# Mutating a nanobody against a Wbl-type domain protein

The target is a 4Fe-4S Wbl-type domain-containing protein from Intrasporangiaceae, and the sequence may cover only one domain. All structures and outcomes here are computed predictions, with no binding measured.

Target sequence: MGIGIDEFLEKRVRDDERLGREALAKMPTEDSRLLEASDGRVSATGWRILRDAALKREMIFSHDDYLELPADGRPPVVECVTCRELYPCQSLRIAVAVYADHPTYNPAWRPFEPDTRAD

Starting nanobody (VHH, 125 residues): QVQLQESGGGTVQPGGSLKLSCSAAPELTFSLKAMGWFRQAPGQEREFVAGIRRNGIITYYADSVKGRFTISRDNAMNAVYLQMNSVKAEDTAVYYCAASKDRYPLKSPGEVDYWGQGTQVTVSS

Predicted starting complex, target first:
């Protein structure tokens, strides 16, 4: 009955977008970080938060679910449209794990360990 | 309340082209897993035409339109399009935009959560 990994990520991204906007609203006008931003580089904490949030939003769609209905009678499976792994794929799991401290994070979403296939 | 809004219907000659558009209400952008088109000729059931997943990559077509129709999706505009090429008399119907919150392919009317009002396409000489 819990929320899906995509809904969880979207909600966390909304939280981060709010924080990023609040951080930008508090930026001192004479700050050297502001001058670097006007120089075409974005190094302020608020801009970093917003750019990271945009990446995570993109990952929701690019690693979205897809219901595979095998012709040979195998049970249907839900896969990542891009990776063709079982959904949620490792890439989406990694992106979501940055929010693993959130109380509604589902431990079943934990990324696979890199050496689980060593042997 | 209007959830899906079609446009672009009209009269077209056999062999011609027409493009249908459907816009979804902004609050539905994340929750709609699939969008697509159905059509209904007089006296017939609504039949599947084409569908597209939220990712914009996975598409489905009825056999009767494969190679002639192309579905596409623009999530920034919250819209789906049906490019109809090489149209035939049997393509005459009311075309309905459809959307689903379900992971299943959007291929039957029972899988549809939201319907548009319909737009008439008439193929005639």
């Amino acid at each position: 009955m819990g929320i899906g990994i995509d809904e969880f990520l979207e909600k966390r991204v909304r939280d981060d977008e709010r924080l990023g906007r609040e951080a930008l609203a508090k930026m001192p006008t004479e700050d050297s970080r502001l001058l670097e931003a006007s120089d075409g580089r974005v190094s302020a904490t608020g801009w970093r938060i917003l750019r990271d949030a945009a990446l995570k939003r993109e990952m929701i769609f690019s690693h979205d679910d897809y219901l595979e209905l095998p012709a040979d009678g195998r049970p249907p499976v839900v896969e990542c449209v891009t990776c063709r792994e079982l959904y949620p794929c490792q890439s989406l799991r990694i992106a979501v794990a940055v929010y693993a401290d959130h109380p509604t994070y589902n431990p079943a979403w934990r990324p696979f360990e890199p050496d689980t296939r060593a042997d | 309340q209007v959830q899906l809004q079609e446009s672009g219907g009209g009269t077209v000659q056999p062999g011609g082209s027409l493009k249908l558009s459907c816009s979804a209400a902004p609050e539905l952008t994340f929750s709609l897993k699939a969008m697509g088109w159905f059509r209904q000729a007089p006296g017939q059931e609504r039949e599947f035409v084409a569908g597209i997943r939220r990712n914009g990559i996975i598409t489905y077509y009825a056999d009767s339109v494969k190679g002639r129709f192309t579905i596409s999706r623009d999530n920034a505009m919250n819209a789906v399009y049906l490019q109809m090429n090489s149209v035939k008399a049997e393509d005459t119907a009311v075309y309905y935009c459809a959307a689903s919150k379900d992971r299943y392919p959007l291929k039957s009317p029972g899988e549809v959560d939201y319907w548009g009002q319909g737009t008439q396409v008439t193929v005639s000489s």

Residues are numbered sequentially along each chain, not by an antibody scheme.

In the starting design, Phe30 of CDR1 lies against the target's helical Asp6, Glu7, Glu10 and Ile60, while Lys33 forms salt bridges to Asp6 and Asp65. In CDR2, Arg54 pairs with target Asp6 and Asp64, and Asn55, Ile57 and Ile58 gather around target Val81. CDR3 brings Arg103 and Tyr104 to the target strands carrying Asp65, Leu67 and Val78.

## 1. Candidate R54S

The binder's Arg54 forms salt bridges to target Asp6 and Asp64 and leans on Phe61. Serine here is predicted to diminish binding, and the nanobody can no longer be placed reliably. A short, neutral side chain probably cannot span the aspartates or offset their charge.

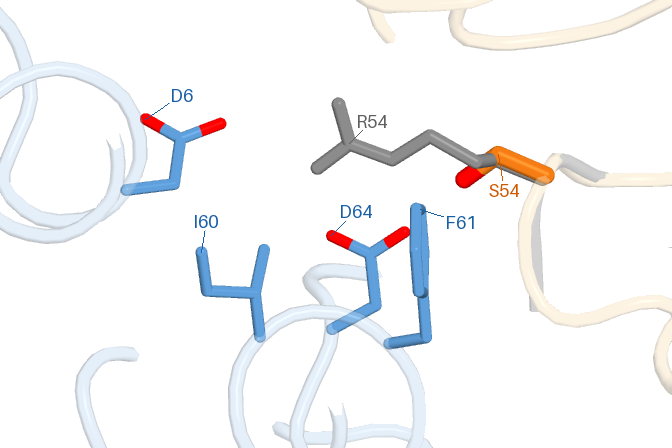
R54S overlaid on the earlier pose, with the old side chain gray, the new one orange, and target Asp6, Ile60, Phe61 and Asp64 blue. Throughout, dashed lines are the polar contacts of just the one model drawn; the text counts only contacts that most of the models share.

## 2. Candidate F30I/R54G/I57L

These mutations replace Phe30 on the target's helices, Arg54 between its aspartates, and Ile57 beside its Val81. The candidate ranks far worse, with no dependable pose. Losing the arginine is a likely cause, given the serine result, though the other mutations may contribute.

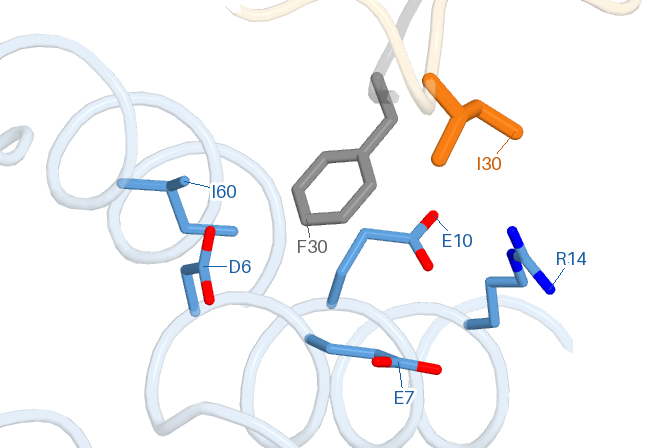
F30I overlaid on the earlier pose, near target Asp6, Glu7, Glu10, Arg14 and Ile60.

## 3. Candidate F30W/I58V/Y104H

The binder's Phe30 rests on the helices, Ile58 touches target Tyr66 and Val81, and Tyr104 touches target Leu67. The combination is predicted to be tolerated, leaving the running best unchanged. Trp30 trades target Glu7 for Phe61, Val58 and His104 keep their predecessors' partners, and Arg54 sits closer against target Asp64. These sites seem to allow some variation in size.

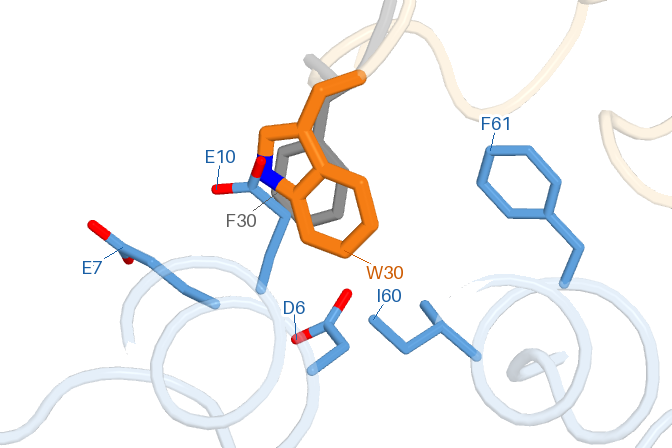
F30W beside target Asp6, Glu7, Glu10, Ile60 and Phe61.

## 4. Candidate R103Q

Arg103 in CDR3 makes a salt bridge to target Asp65 and lies against Val78. With glutamine, the design ranks about the same and is not carried forward. Gln103 gives up the salt bridge but touches target Leu67 and Val78, suggesting that this charge is dispensable or that the new contact compensates.

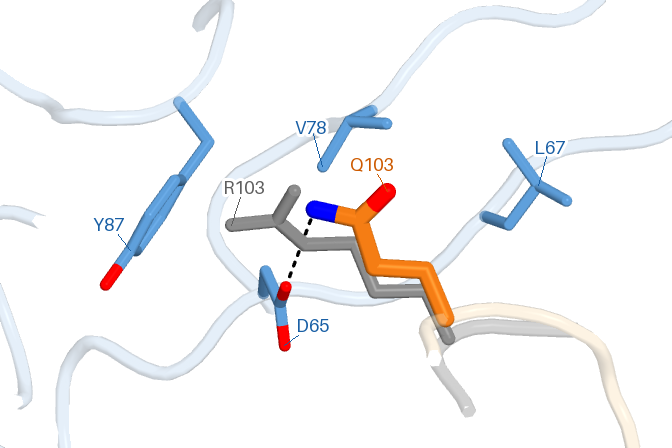
R103Q among target Asp65, Leu67, Val78 and Tyr87.

## 5. Candidate R54M/Y60F/R103Y

The binder's Arg54 and Arg103 both pair with target aspartates, while its Tyr60 only grazes target Tyr66. Mutating all three is predicted to be severely damaging, and the pose becomes uncertain. Methionine offers length without charge, so the missing position 54 salt bridges are a plausible cause. The other mutations cannot be judged separately.

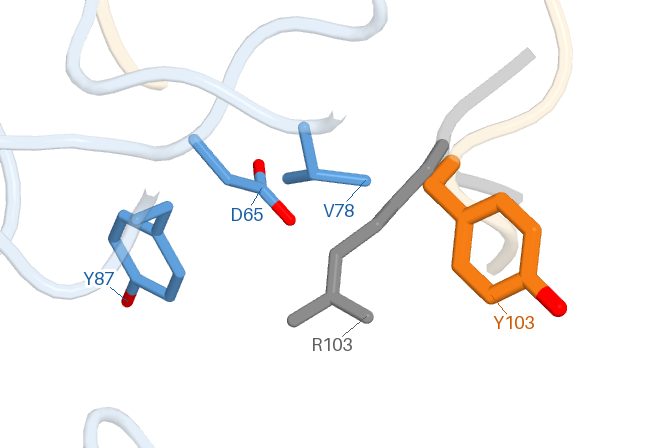
R103Y overlaid on the earlier pose, near target Asp65, Val78 and Tyr87.

## 6. Candidate I58R/Y104W/P105M

The binder's Ile58 contacts target Tyr66 and Val81, Tyr104 rests on Leu67, and Pro105 brushes that same leucine. This candidate is predicted to bind much more weakly, and no reliable placement emerges even with Arg54 retained. Larger side chains may crowd the target strand, or losing proline may loosen CDR3.

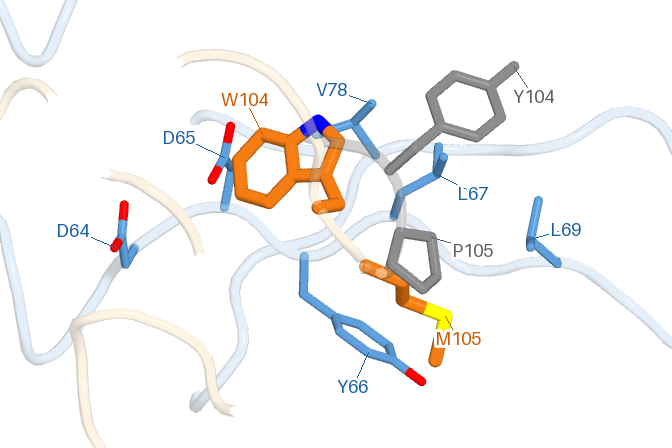
Y104W and P105M overlaid on the earlier pose, along target Asp64 to Leu67, Leu69 and Val78.

## 7. Candidate R54K

Lysine keeps the positive charge with which the binder's Arg54 engages target Asp6 and Asp64, next to Phe61. The mutation is predicted to diminish binding sharply, leaving no trustworthy pose. Charge alone appears insufficient. Arginine's flat guanidinium group can donate hydrogen bonds in several directions and lie against an aromatic ring, which lysine's amine and serine's hydroxyl imitate poorly.

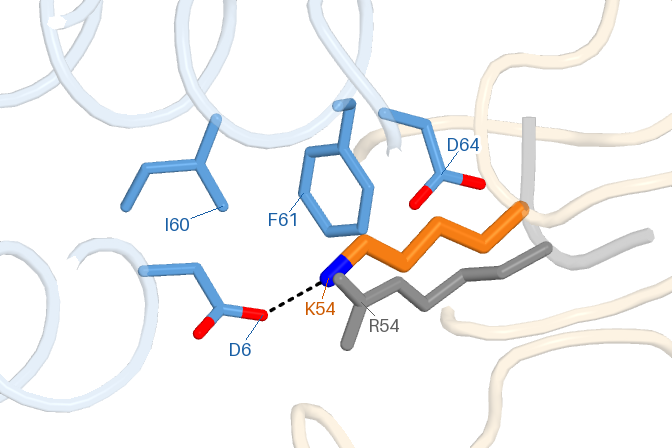
R54K beside target Asp6, Ile60, Phe61 and Asp64.

## 8. Candidate F30R/N55A/P105R

Here the binder's Phe30 sits on the helices, Asn55 touches target Val81, and Pro105 skims target Leu67. The result ranks far worse, without a convincing pose. Adding positive charge near an acidic surface is apparently not enough. Pro105 is again replaced, but no contacts are available to assign the cause.

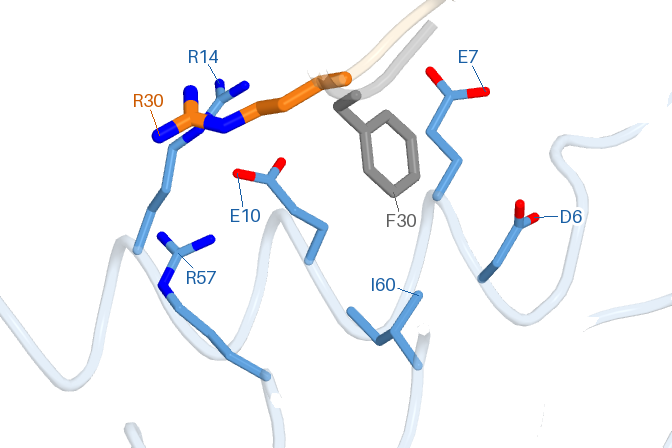
F30R overlaid on the earlier pose, near target Asp6, Glu7, Glu10, Arg14, Arg57 and Ile60.

## 9. Candidate R54F/I57V/Y104F

The binder's Arg54 bridges the aspartates, Ile57 meets target Val81, and Tyr104 meets target Leu67. A large loss of binding is predicted, and the placement is unresolved. Phenylalanine is flat but cannot form salt bridges, so position 54 is a likelier cause than the two conservative mutations.

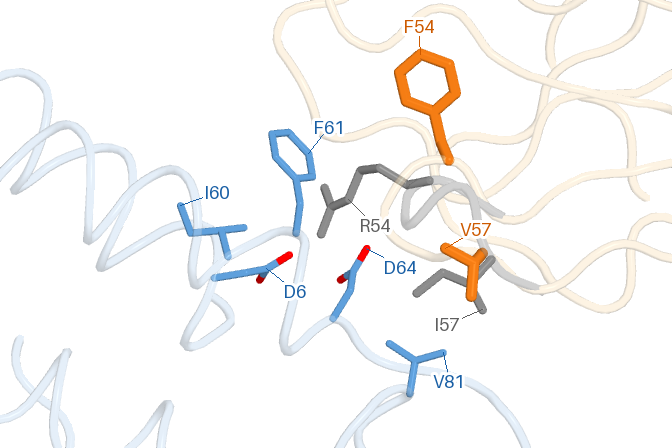
R54F and I57V overlaid on the earlier pose, near target Asp6, Ile60, Phe61, Asp64 and Val81.

## 10. Candidate I58E/R103A/Y104V

The binder's Ile58 lies on target Tyr66 and Val81, Arg103 on Asp65 and Val78, and Tyr104 on Leu67. This set is predicted to boost binding and becomes the running best.

The pose shifts. Glu58 lies along target Tyr66 and Leu67 and hydrogen-bonds to the Leu67 backbone, while Asn55 gains a hydrogen bond to the Asp65 backbone. Ala103 keeps only Val78, and Val104 hardly reaches Leu67. The binder's Phe30 gains target Phe61 and Pro105 settles on Leu67, although Lys33 loses its salt bridge to Asp6. Smaller CDR3 side chains may let CDR2 reach the strand's backbone, but no mutation can be credited alone.

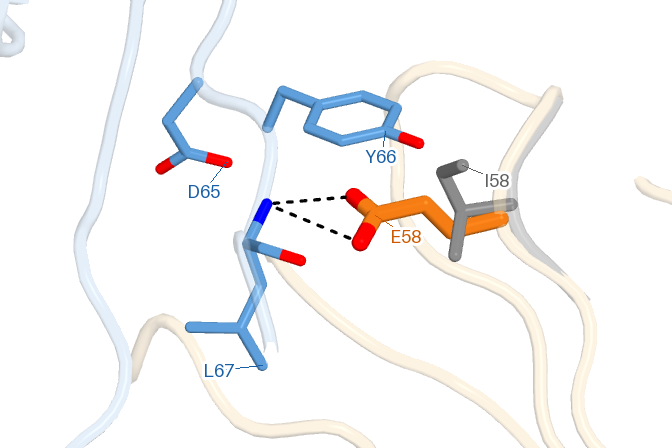
I58E beside target Asp65, Tyr66 and Leu67, with the old binder overlaid on the new pose.

## 11. Candidate I57L/A103I/V104I

In the running best, Ile57 grazes target Tyr66 and Val81, Ala103 touches Val78, and Val104 skims Leu67. The candidate ranks worse and is set aside. Leu57 contacts target Val81, Ile103 spreads over Asp65, Leu67 and Val78, and Ile104 remains marginal. Lys33 regains target Asp6, but Glu58 and Pro105 both lose Leu67, including the Glu58 backbone hydrogen bond. That loss may outweigh the added hydrophobic contact.

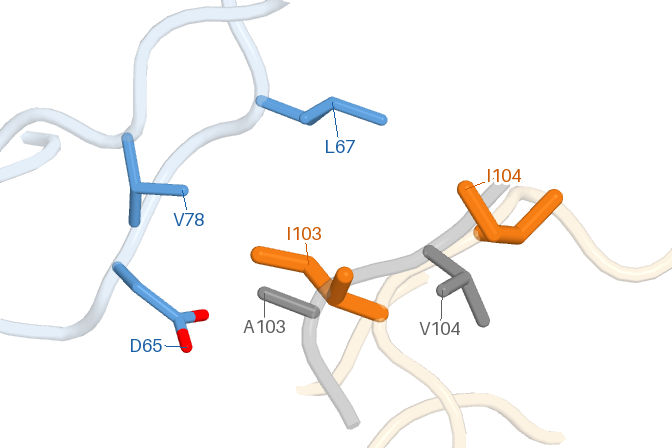
A103I and V104I near target Asp65, Leu67 and Val78.

## 12. Candidate F30S/R54K/Y60R

The binder's Phe30 now touches target Glu10, Ile60 and Phe61, Arg54 still pairs with Asp6 and Asp64, and Tyr60 rests on Leu69. These mutations are predicted to be strongly damaging, with no credible pose. R54K alone had a similar effect on the starting design, so it could account for this outcome.

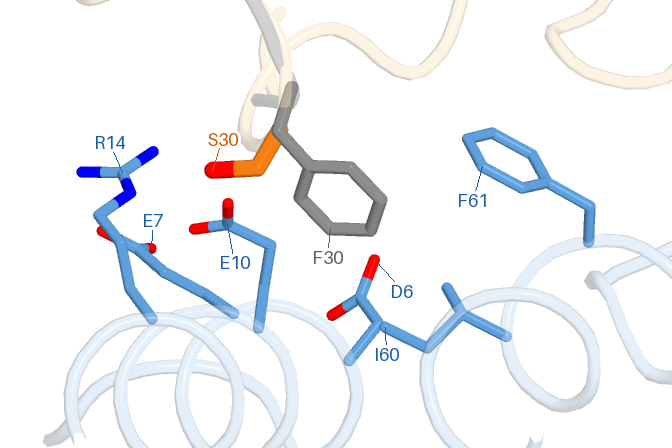
F30S overlaid on the earlier pose, near target Asp6, Glu7, Glu10, Arg14, Ile60 and Phe61.

## 13. Candidate A103Y

The binder's Ala103 touches only target Val78. With tyrosine, the design is predicted to bind more tightly and becomes the running best. Tyr103 covers target Asp65, Leu67 and Val78. Lys33 recovers its Asp6 salt bridge and the binder's Arg53 reaches Leu67, while Pro105 leaves it.

The ring probably fills space that alanine left open. Ile103 reached the same residues in candidate 11, but that design lost the Glu58 hydrogen bond, which survives here. Tyrosine also appeared in candidate 5, in a different background lacking Arg54.

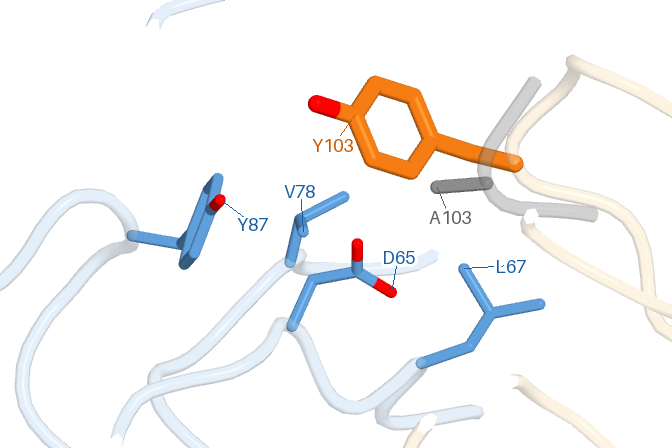
A103Y among target Asp65, Leu67, Val78 and Tyr87.

## 14. Candidate E27R/F30D/Y103F

The binder's Glu27 has no lasting target contact, Phe30 meets Glu10, Ile60 and Phe61, and Tyr103 covers Asp65, Leu67 and Val78. Predicted binding is essentially unchanged, so the running best stands. Arg27 finds no steady partner, Asp30 sits near the like-charged target Glu7, and Phe103 trades Leu67 for Tyr87. Unless these effects offset one another, neither a ring at position 30 nor the hydroxyl at 103 seems essential.

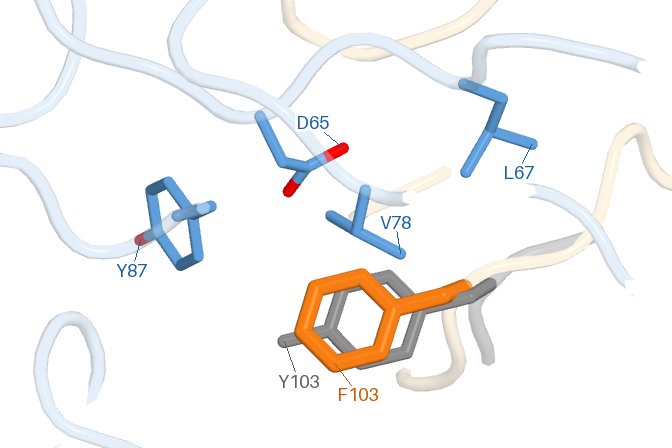
Y103F among target Asp65, Leu67, Val78 and Tyr87.

## 15. Candidate F30V/E58Q/G110E

The binder's Phe30 contacts target Glu10, Ile60 and Phe61, Glu58 hydrogen-bonds to the Leu67 backbone, and Gly110 has no steady contact. The combination is predicted to be advantageous and becomes the running best.

Val30 touches target Asp6, Glu10 and Ile60, and the backbone of the binder's Pro26 gains a hydrogen bond to target Arg14. Gln58 preserves the Tyr66 and Leu67 contacts and the hydrogen bond, while Glu110 finds no stable partner. Valine may let CDR1 settle closer, and glutamine removes a negative charge near an acidic surface, but their contributions are not separated.

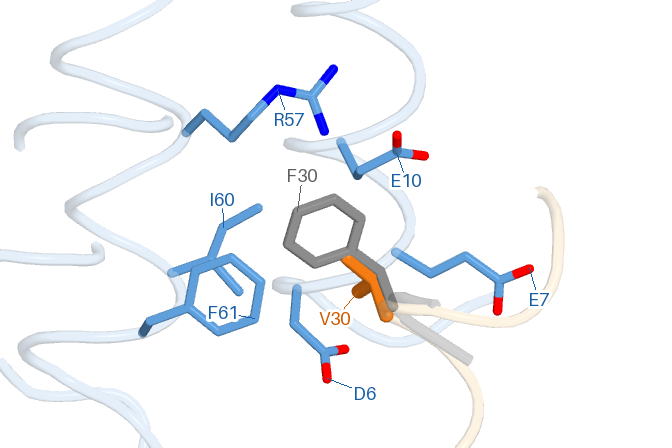
F30V beside target Asp6, Glu7, Glu10, Arg57, Ile60 and Phe61.

## The final design

Candidate 15 is the best overall. It carries F30V/I58Q/R103Y/Y104V/G110E relative to the start, ranks far better, and has a confidently predicted interface.

Final sequence: QVQLQESGGGTVQPGGSLKLSCSAAPELTVSLKAMGWFRQAPGQEREFVAGIRRNGIQTYYADSVKGRFTISRDNAMNAVYLQMNSVKAEDTAVYYCAASKDYVPLKSPEEVDYWGQGTQVTVSS

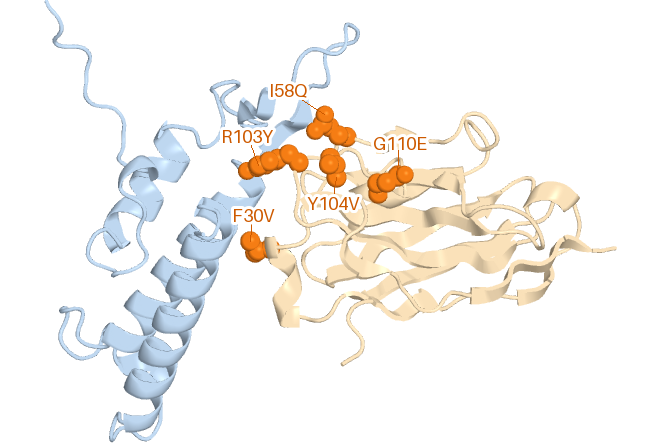
The whole final complex, with the target pale blue, the binder pale orange, and side chains that differ from the start as orange spheres.

## What this target wants

The predictions favor arginine at binder position 54 above all. In the final design it forms salt bridges to target Asp6, Asp64 and Asp65 and lies against Phe61. The binder's Lys33 and Arg53 add salt bridges to this acidic cluster, and framework Asn75 also touches Phe61.

Along the target strand, they favor polar side chains that can hydrogen-bond to backbone: Asn55 to Asp65, and glutamine or glutamate at 58 to Leu67. In the shifted pose, an aromatic ring at binder position 103 suits the surface around target Asp65 and Val78, accompanied by Val104 and by Pro105 against target Leu69. Position 30 is more permissive, with valine fitting beside target Ile60 as the Pro26 backbone reaches Arg14.

The predictions argue against replacing Arg54, even with lysine, and against adding bulk at the expense of the position 58 hydrogen bond. They also suggest leaving Ile57 and Pro105 alone, although those residues were only mutated alongside others.